# Reading an antibody interface on holo-[acyl-carrier-protein] synthase

Our target was bacterial holo-[acyl-carrier-protein] synthase, the enzyme that attaches the phosphopantetheine arm to acyl carrier protein. The site was a mostly helical surface with short connecting loops, and the binder was an antibody Fv.

Here is the target: MIYGTGVDIIEIKRIQNSLTKFSPRFEEKVFTDNEIRYCQSQADPVKHFAARFAVKEAVSKSLGTGISKEVGLKDIEVVNQDSGKPLVVMNGQGKKLFEKLNLKCIHISISHDKHYAIAQAIAEQ

And here is the starting Fv: VH: EVQLVQSGAEVKKPGSSVKVSCKASGGTFRGQTISWVRQAPGQGLEWMGVIGPSYGLINYAQKFQGRVTITADESTSTAYMELSSLRSEDTAVYYCARHLRLPTTIVYWGQGTLVTVSS VL: NFMLTQPHSVSESPGKTVTISCTRSSGSIDDDYVQWYQQRPGSAPTTVIYENKKRPSGVPDRFSGSIDSSSNSASLTISGLKTEDEADYYCQSWDSSDMVVVFGGGTKLTVL

Folding the sequences together gives this model.
């Protein structure tokens, strides 16, 4: 059963500007330590940060809340499998909401070009 | 574990240029931000500039603006600092240093490169 | 840009505690993280404190960092002083508005 869907598109340059002008406060507020380490290890870190930001927004929309006290940006963690496949892990208050809604999983898909990253999320019951 | 390995000592004449290299070894340069810092004999640390090419970051200390050029080659994991119009006051040890987090926190230092400017 | 002011030198006996100050001239010391570096003669600097209070792996816990908002300063405290602690110490911060690195002038620690 589909509980909800969400999509978000983000301009990669916006994330680049935030990372250079408001570091370290920007990335520390938005991303987990694991996410920061992963993105910084990549050949194009800004693209990976932008993709994760888009995922967090898309997931929050799929839950019907947006980013809120019930689900913060760091509650929505993107984790890469050994294959490179991105998965969502819900933590903190976001995990409590995930359990309260009896969700089975949250599926994500990511795409990007030179200028934009887009993410889709499907919350499944 | 990442180490920064710099090019060897150089002796230069006034008016010439020097180009110092800094290679990341035992790891990758990917997503890294590198500062260049110099230290004249008996003096403190003096920041020259920073480059974070994957972030579109490049900035120079005003004192060196127009004389310093900092570049990076991500394919070889090497950063470069070129200082032109050398004077005797430019005699110093030149360090590259890697930031832990973008762009605030310098944590890892290269071994240093002595540049001597004398006639 | 702001400046970071350190005492030129400090000295103390082995086993005692010393505190090295780092005062920010404008804006707030709380705006940006402060790092501390140790530099022994003839060597490259090494990091003893980063992000105000954190120690890299291998740095003994007798090294500590603190922030004092009321005096607009950071401090490096070294307890249980050892002769090998004799070195120059530099504080460093980041000016986010101009995107520049700022170093303090350095402090020579003598262990007598």
């Amino acid at each position: 059963m589909i509980y909800g869907t969400g999509v978000d598109i983000i301009e990669i340059k916006r994330i680049q500007n935030s990372l250079t002008k408001f570091s370290p406060r920007f990335e520390e507020k938005v991303f987990t330590d694991n996410e920061i380490r992963y993105c910084q290890s990549q050949a194009d870190p800004v693209k990976h940060f932008a993709a994760r930001f888009a995922v967090k927004e898309a997931v929050s929309k799929s839950l019907g809340t947006g980013i809120s006290k019930e689900v913060g940006l760091k509650d929505i963690e993107v984790v890469n499998q050994d294959s490179g496949k991105p998965l969502v892990v819900m933590n903190g208050q976001g995990k409590k909401l995930f359990e309260k809604l009896n969700l089975k999983c949250i599926h994500i898909s990511i795409s990007h070009d030179k200028h934009y990253a887009i993410a889709q999320a499907i919350a499944e019951q | 574990e990442v180490q920064l390995v710099q090019s060897g000592a150089e002796v230069k004449k006034p008016g010439s240029s020097v180009k110092v290299s800094c290679k990341a070894s035992g790891g990758t340069f990917r997503g890294q931000t590198i500062s260049w810092v110099r230290q004249a004999p008996g003096q403190g640390l003096e920041w020259m500039g920073v480059i974070g090419p994957s972030y579109g970051l490049i900035n120079y200390a005003q004192k060196f603006q127009g004389r310093v050029t900092i570049t990076a080659d991500e394919s070889t994991s090497t950063a470069y600092m070129e200082l032109s119009s050398l004077r005797s006051e430019d005699t110093a040890v030149y360090y590259c240093a890697r930031h832990l987090r973008l762009p605030t926190t310098i944590v890892y230092w290269g071994q240093g490169t002595l540049v001597t400017v004398s006639s | 840009n702001f400046m970071l002011t350190q005492p030129h030198s400090v000295s103390e006996s082995p086993g005692k505690t010393v505190t090295i100050s780092c005062t920010r001239s404008s804006g707030s010391i709380d705006d940006d993280y402060v790092q501390w570096y140790q530099q022994r003669p003839g060597s490259a600097p090494t990091t003893v404190i980063y992000e105000n209070k954190k120690r890299p792996s291998g740095v003994p816990d007798r090294f500590s960092g603190s922030i004092d908002s009321s005096s607009n300063s950071a401090s490096l405290t070294i307890s249980g002083l050892k002769t090998e602690d004799e070195a120059d110490y530099y504080c460093q911060s980041w000016d986010s508005s101009d995107m520049v690195v700022v170093f303090g002038g350095g402090t020579k620690l003598t262990v007598l």

Keep in mind that every structure and binding effect here was computed, not measured. Residues are numbered sequentially along each chain, rather than by an antibody convention.

Picture the site as two patches. On one, heavy-chain Arg30, Ser54 and Tyr55 gathered around target Ala43, Pro45, Val46 and Leu19. On the other, CDR-H3 and CDR-L1 met target Ser23, Pro24, Arg25 and Glu28. Each variant was made from the best design so far, which I'll call the template.

## Light-chain D32Q

Introduced into the starting design, the light-chain D32Q mutation was predicted to tighten binding. In CDR-L1, Asp32 had only grazed target Arg25, whereas Gln32 hydrogen-bonded to the backbone of target Ser23. Glutamine is longer and can donate a hydrogen bond, which may explain the gain. Heavy-chain Leu102 lost its backbone hydrogen bond to that same serine, but the variant still became the template.

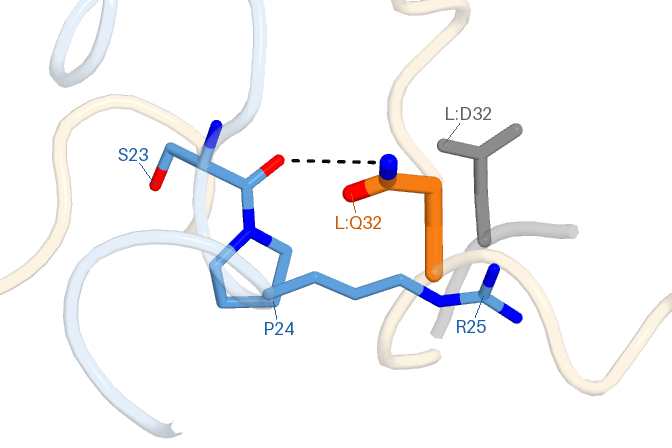
Light-chain D32Q, with the old side chain in gray, the new one in orange, and target Ser23, Pro24 and Arg25 in blue. Dashes in these pictures mark polar contacts in a single prediction; the discussion ignores those that don't recur across predictions.

## Heavy-chain Y55S and R101T, light-chain Y33N

The variant combining heavy-chain Y55S and R101T with light-chain Y33N showed greatly reduced predicted binding. Heavy-chain Tyr55 had rested against target Leu19, Pro45 and Val46. Light-chain Tyr33 had covered target Pro24 and Glu28, hydrogen-bonding to the latter, while heavy-chain Arg101 only brushed target Asp33, Ile36 and Gln40 in this template.

The variant could not be placed reliably on the target. Losing two aromatic rings was a plausible cause, although we can't divide the blame among three mutations.

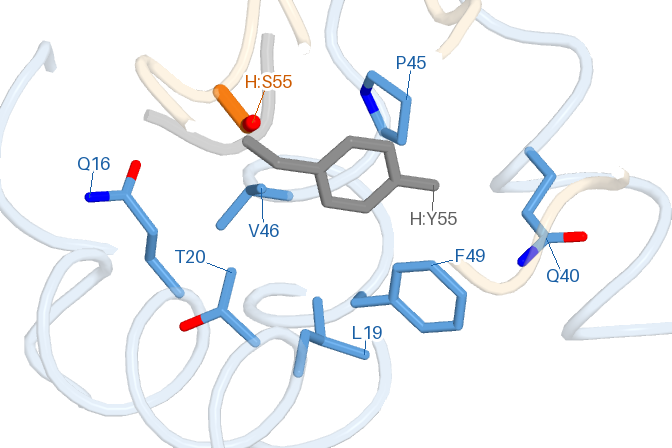
Heavy-chain Y55S, laid onto the template's pose, with target residues including Leu19, Pro45 and Val46.

## Heavy-chain L57A

Heavy-chain L57A led to a large loss of predicted affinity. Leu57, in CDR-H2, had no consistent contact with the target, yet alanine there left no dependable binding pose. The contacts don't explain this. Perhaps the leucine supported the loop carrying Tyr55.

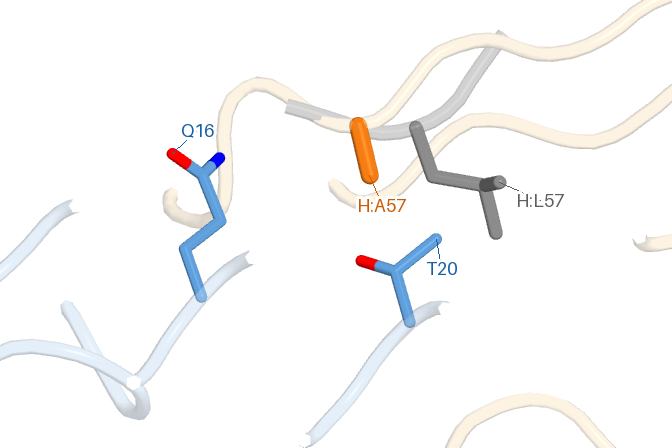
Heavy-chain L57A, with target Gln16 and Thr20.

## Light-chain M99Y

With light-chain M99Y, the binder was expected to rank far below the template. Met99, in CDR-L3, had lightly touched target Thr20 and Lys21, and the tyrosine variant gave no convincing complex. A rigid ring may not have fitted where a flexible methionine could.

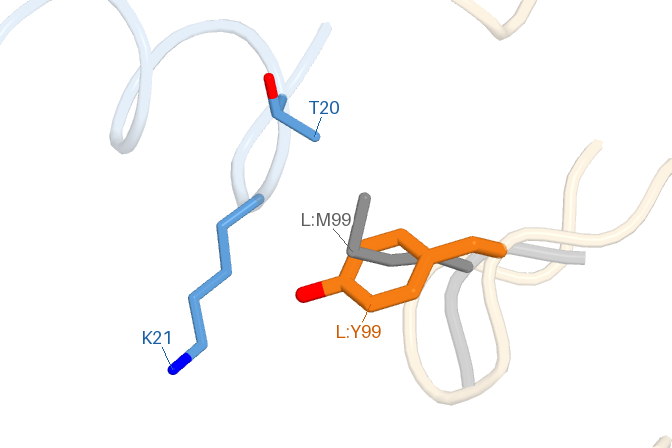
Light-chain M99Y, with target Thr20 and Lys21.

## Heavy-chain L57T

Heavy-chain L57T was computed to be strongly unfavorable. There was no steady target contact to lose, yet the pose became uncertain. Threonine, like alanine, offers less hydrophobic bulk than leucine, so a supporting role within the antibody remained a reasonable guess.

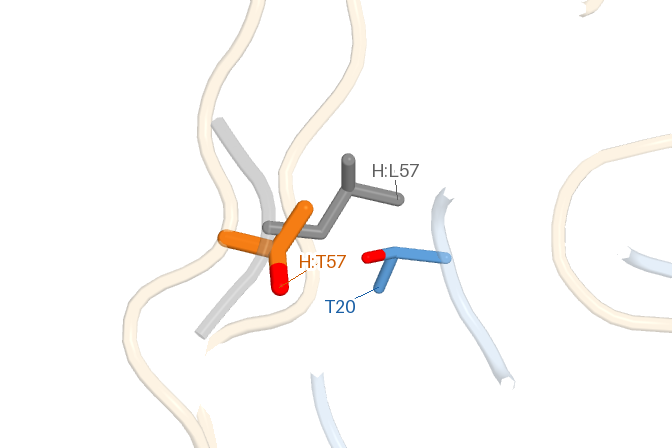
Heavy-chain L57T, overlaid on the template's pose, with target Thr20.

## Heavy-chain L57Q and P103N, light-chain M99T

Built into the template together, heavy-chain L57Q and P103N and light-chain M99T loosened modelled binding severely. Pro103, in CDR-H3, had leaned on target Ser23, Met99 had skimmed target Thr20 and Lys21, and Leu57 had no regular partner. With all three made polar, no trustworthy pose emerged. Removing proline may have relaxed the loop, but the other two positions had already proved sensitive on their own. The template still carried only D32Q.

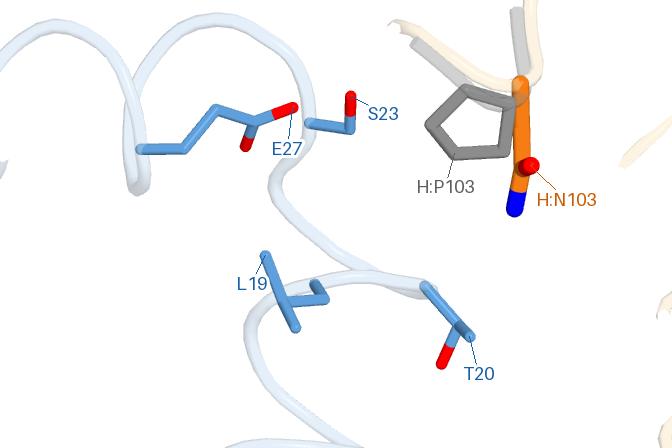
Heavy-chain P103N, laid onto the template's pose, with target Leu19, Thr20, Ser23 and Glu27.

## Heavy-chain T28I and G31A, light-chain D31E

The variant with heavy-chain T28I and G31A and light-chain D31E showed improved predicted binding. In CDR-H1, Thr28 had made no lasting contact, whereas Ile28 lay against target Gln42 and Ala43. Nearby, Ala31 settled onto target Pro45, which glycine had only grazed. Meanwhile, light-chain Asp31 had formed a salt bridge with target Arg25, and Glu31 kept just a faint touch.

Added nonpolar packing may have outweighed the lost salt bridge, though no mutation was tested alone. All three went forward.

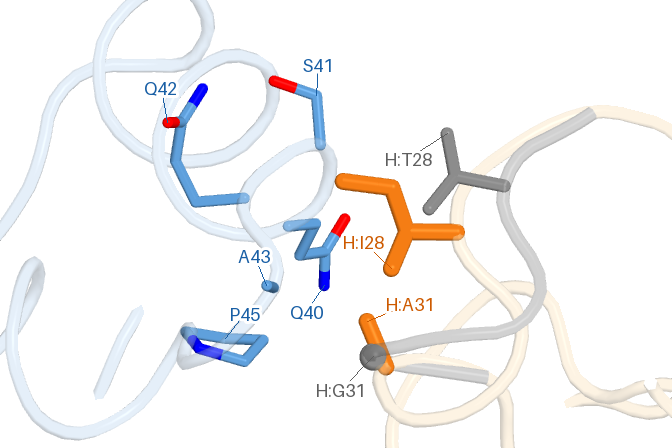
Heavy-chain G31A and T28I, with target residues including Gln42, Ala43 and Pro45.

## Heavy-chain T104Y

Heavy-chain T104Y brought a loss in predicted affinity. Thr104, in CDR-H3, had scarcely reached target Ser23 and Pro24, while tyrosine packed against both. Notice that more contact did not mean a better design. The ring may have crowded neighboring loops, but the contacts alone gave no explanation, and threonine stayed.

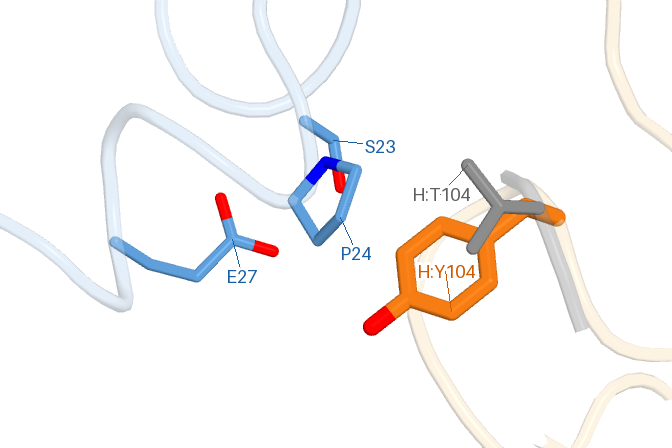
Heavy-chain T104Y, with target Ser23, Pro24 and Glu27.

## Heavy-chain I28L

With heavy-chain I28L, the binder was predicted to rank below the template. Both isomers sat against target Gln42 and Ala43, so their partners could not account for the difference. Isoleucine branches closer to the backbone, which perhaps suited the local shape better. It was retained.

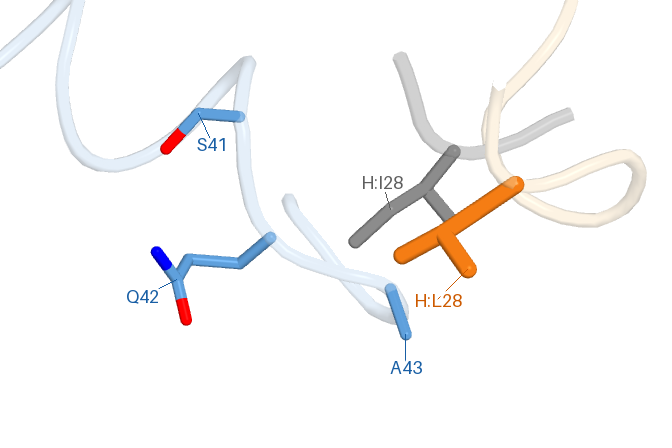
Heavy-chain I28L, with target Ser41, Gln42 and Ala43.

## Heavy-chain S54G and L102I

Heavy-chain S54G with L102I was computed to be favorable. Ser54, in CDR-H2, had hydrogen-bonded to the backbone of target Ala43 and pressed on Pro45; glycine merely skirted target Asp44, Pro45 and Val46. Heavy-chain Ala31 also lost its packing against Pro45.

In CDR-H3, Leu102 had by now regained its backbone hydrogen bond to target Ser23. Ile102 kept that bond and added packing against target Leu19. Either this packing or glycine's backbone freedom could have helped, and the pair entered the template together.

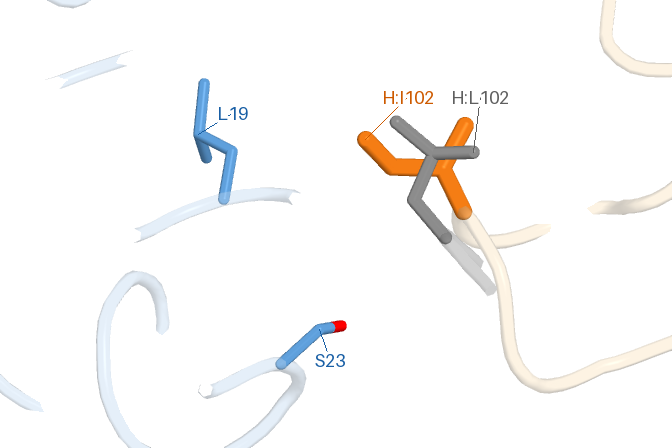
Heavy-chain L102I, with target Leu19 and Ser23.

## Heavy-chain I102V

Engineered into that template, heavy-chain I102V tightened predicted binding. Valine gave up the packing against target Leu19 but kept the backbone hydrogen bond to Ser23, and heavy-chain Leu100 gained a backbone hydrogen bond to target Gln40. So the Leu19 contact was apparently dispensable, and a smaller branched residue may have let CDR-H3 seat better. Valine was carried forward.

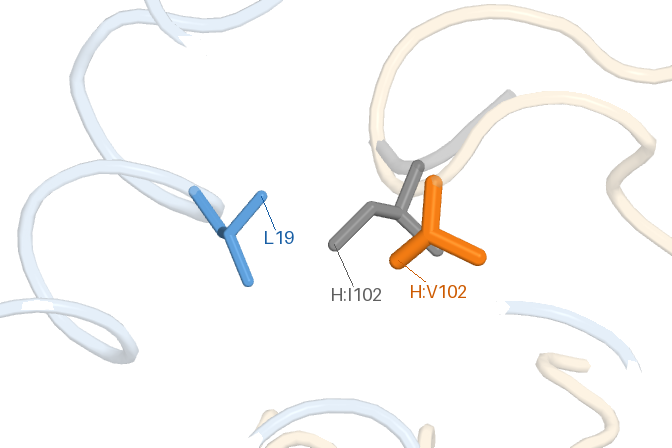
Heavy-chain I102V, with target Leu19.

## Heavy-chain R30D and G54L

The heavy-chain R30D and G54L variant showed sharply reduced predicted binding. Arg30, in CDR-H1, had lain against target Ala43 and hydrogen-bonded to its backbone, while Gly54 just touched the target from Ala43 to Val46. The variant had no reliable pose. Aspartate lacks arginine's reach and hydrogen-bond donors, and leucine may have been too bulky at position 54. Either could have been responsible, and neither was kept.

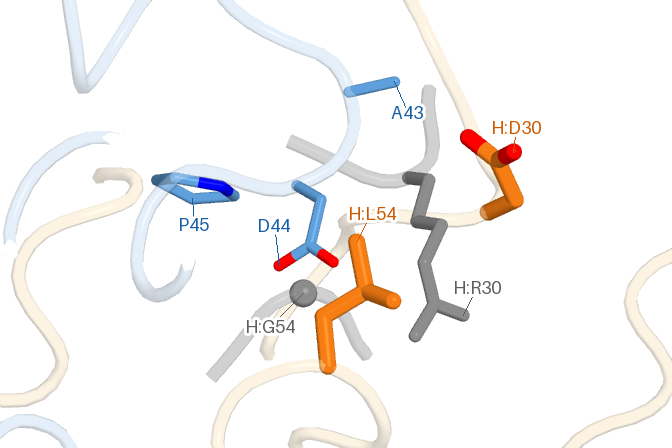
Heavy-chain G54L and R30D, with target Ala43, Asp44 and Pro45.

## Heavy-chain R30I

Heavy-chain R30I gave a drop in predicted affinity. Isoleucine preserved the packing against target Ala43 but lost the hydrogen bond to its backbone. That suggested arginine's polar end mattered, beyond the surface its hydrocarbon stem provided. Arginine stayed.

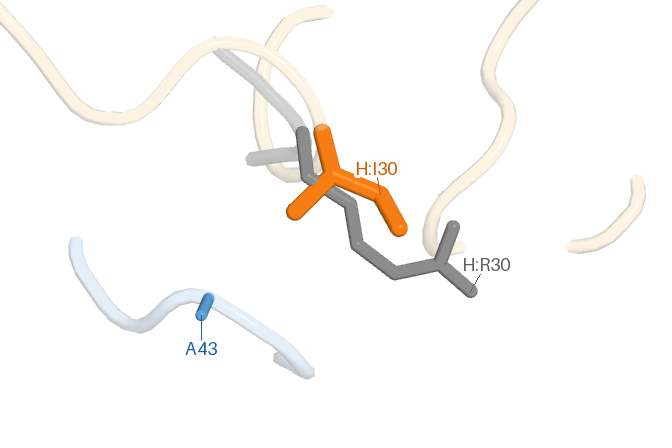
Heavy-chain R30I, with target Ala43.

## Heavy-chain Y55T

With heavy-chain Y55T, the binder was expected to fall far below the template. Tyr55 had covered target Pro45 and Val46, and with threonine the complex could not be modelled with confidence. This time the tyrosine was changed alone, supporting the idea that this hydrophobic patch needed a large side chain.

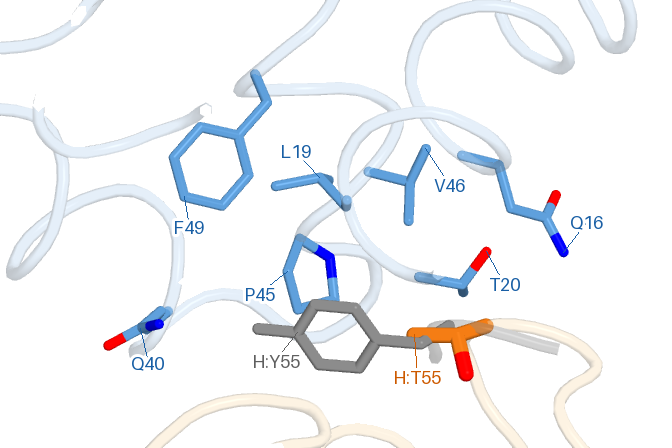
Heavy-chain Y55T, with target residues including Pro45, Val46 and Phe49.

## What this target wanted from a binder

The best design was the template produced by I102V. It carried heavy-chain T28I, G31A, S54G and L102V, plus light-chain D31E and D32Q. It ranked far above the start in predicted binding, with a confidently modelled interface.

Here is its sequence: VH: EVQLVQSGAEVKKPGSSVKVSCKASGGIFRAQTISWVRQAPGQGLEWMGVIGPGYGLINYAQKFQGRVTITADESTSTAYMELSSLRSEDTAVYYCARHLRVPTTIVYWGQGTLVTVSS VL: NFMLTQPHSVSESPGKTVTISCTRSSGSIDEQYVQWYQQRPGSAPTTVIYENKKRPSGVPDRFSGSIDSSSNSASLTISGLKTEDEADYYCQSWDSSDMVVVFGGGTKLTVL

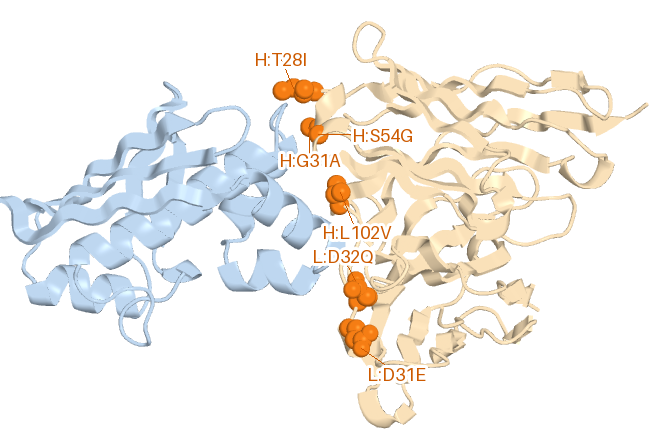
The whole final complex, with the target in pale blue, the binder in pale orange, and side chains that differ from the start as orange spheres.

So what should you take away? Around target Ala43, Pro45 and Val46, the predictions favored heavy-chain isoleucine at 28 for packing, arginine at 30 to bond to the backbone, and tyrosine at 55 to cover the hydrophobic surface. Small residues at heavy-chain 31 and 54 accompanied gains, but were never tested alone.

Around target Ser23, they favored hydrogen bonds from light-chain Gln32 and the backbone of a compact heavy-chain Val102. Target Pro24 and Glu28 were met by light-chain Tyr33 and heavy-chain Arg101, the arginine forming salt bridges with both Glu27 and Glu28. Heavy-chain Pro103 and light-chain Met99 rested on target Thr20. Light-chain Glu51 remained near target Glu28, a possible repulsion that went untested.

Finally, the predictions argued against shrinking heavy-chain Tyr55, giving up heavy-chain Arg30, or putting tyrosine at heavy-chain 104 or light-chain 99. They also favored keeping heavy-chain Leu57, a reminder that a residue with no steady target contact may still be costly to change.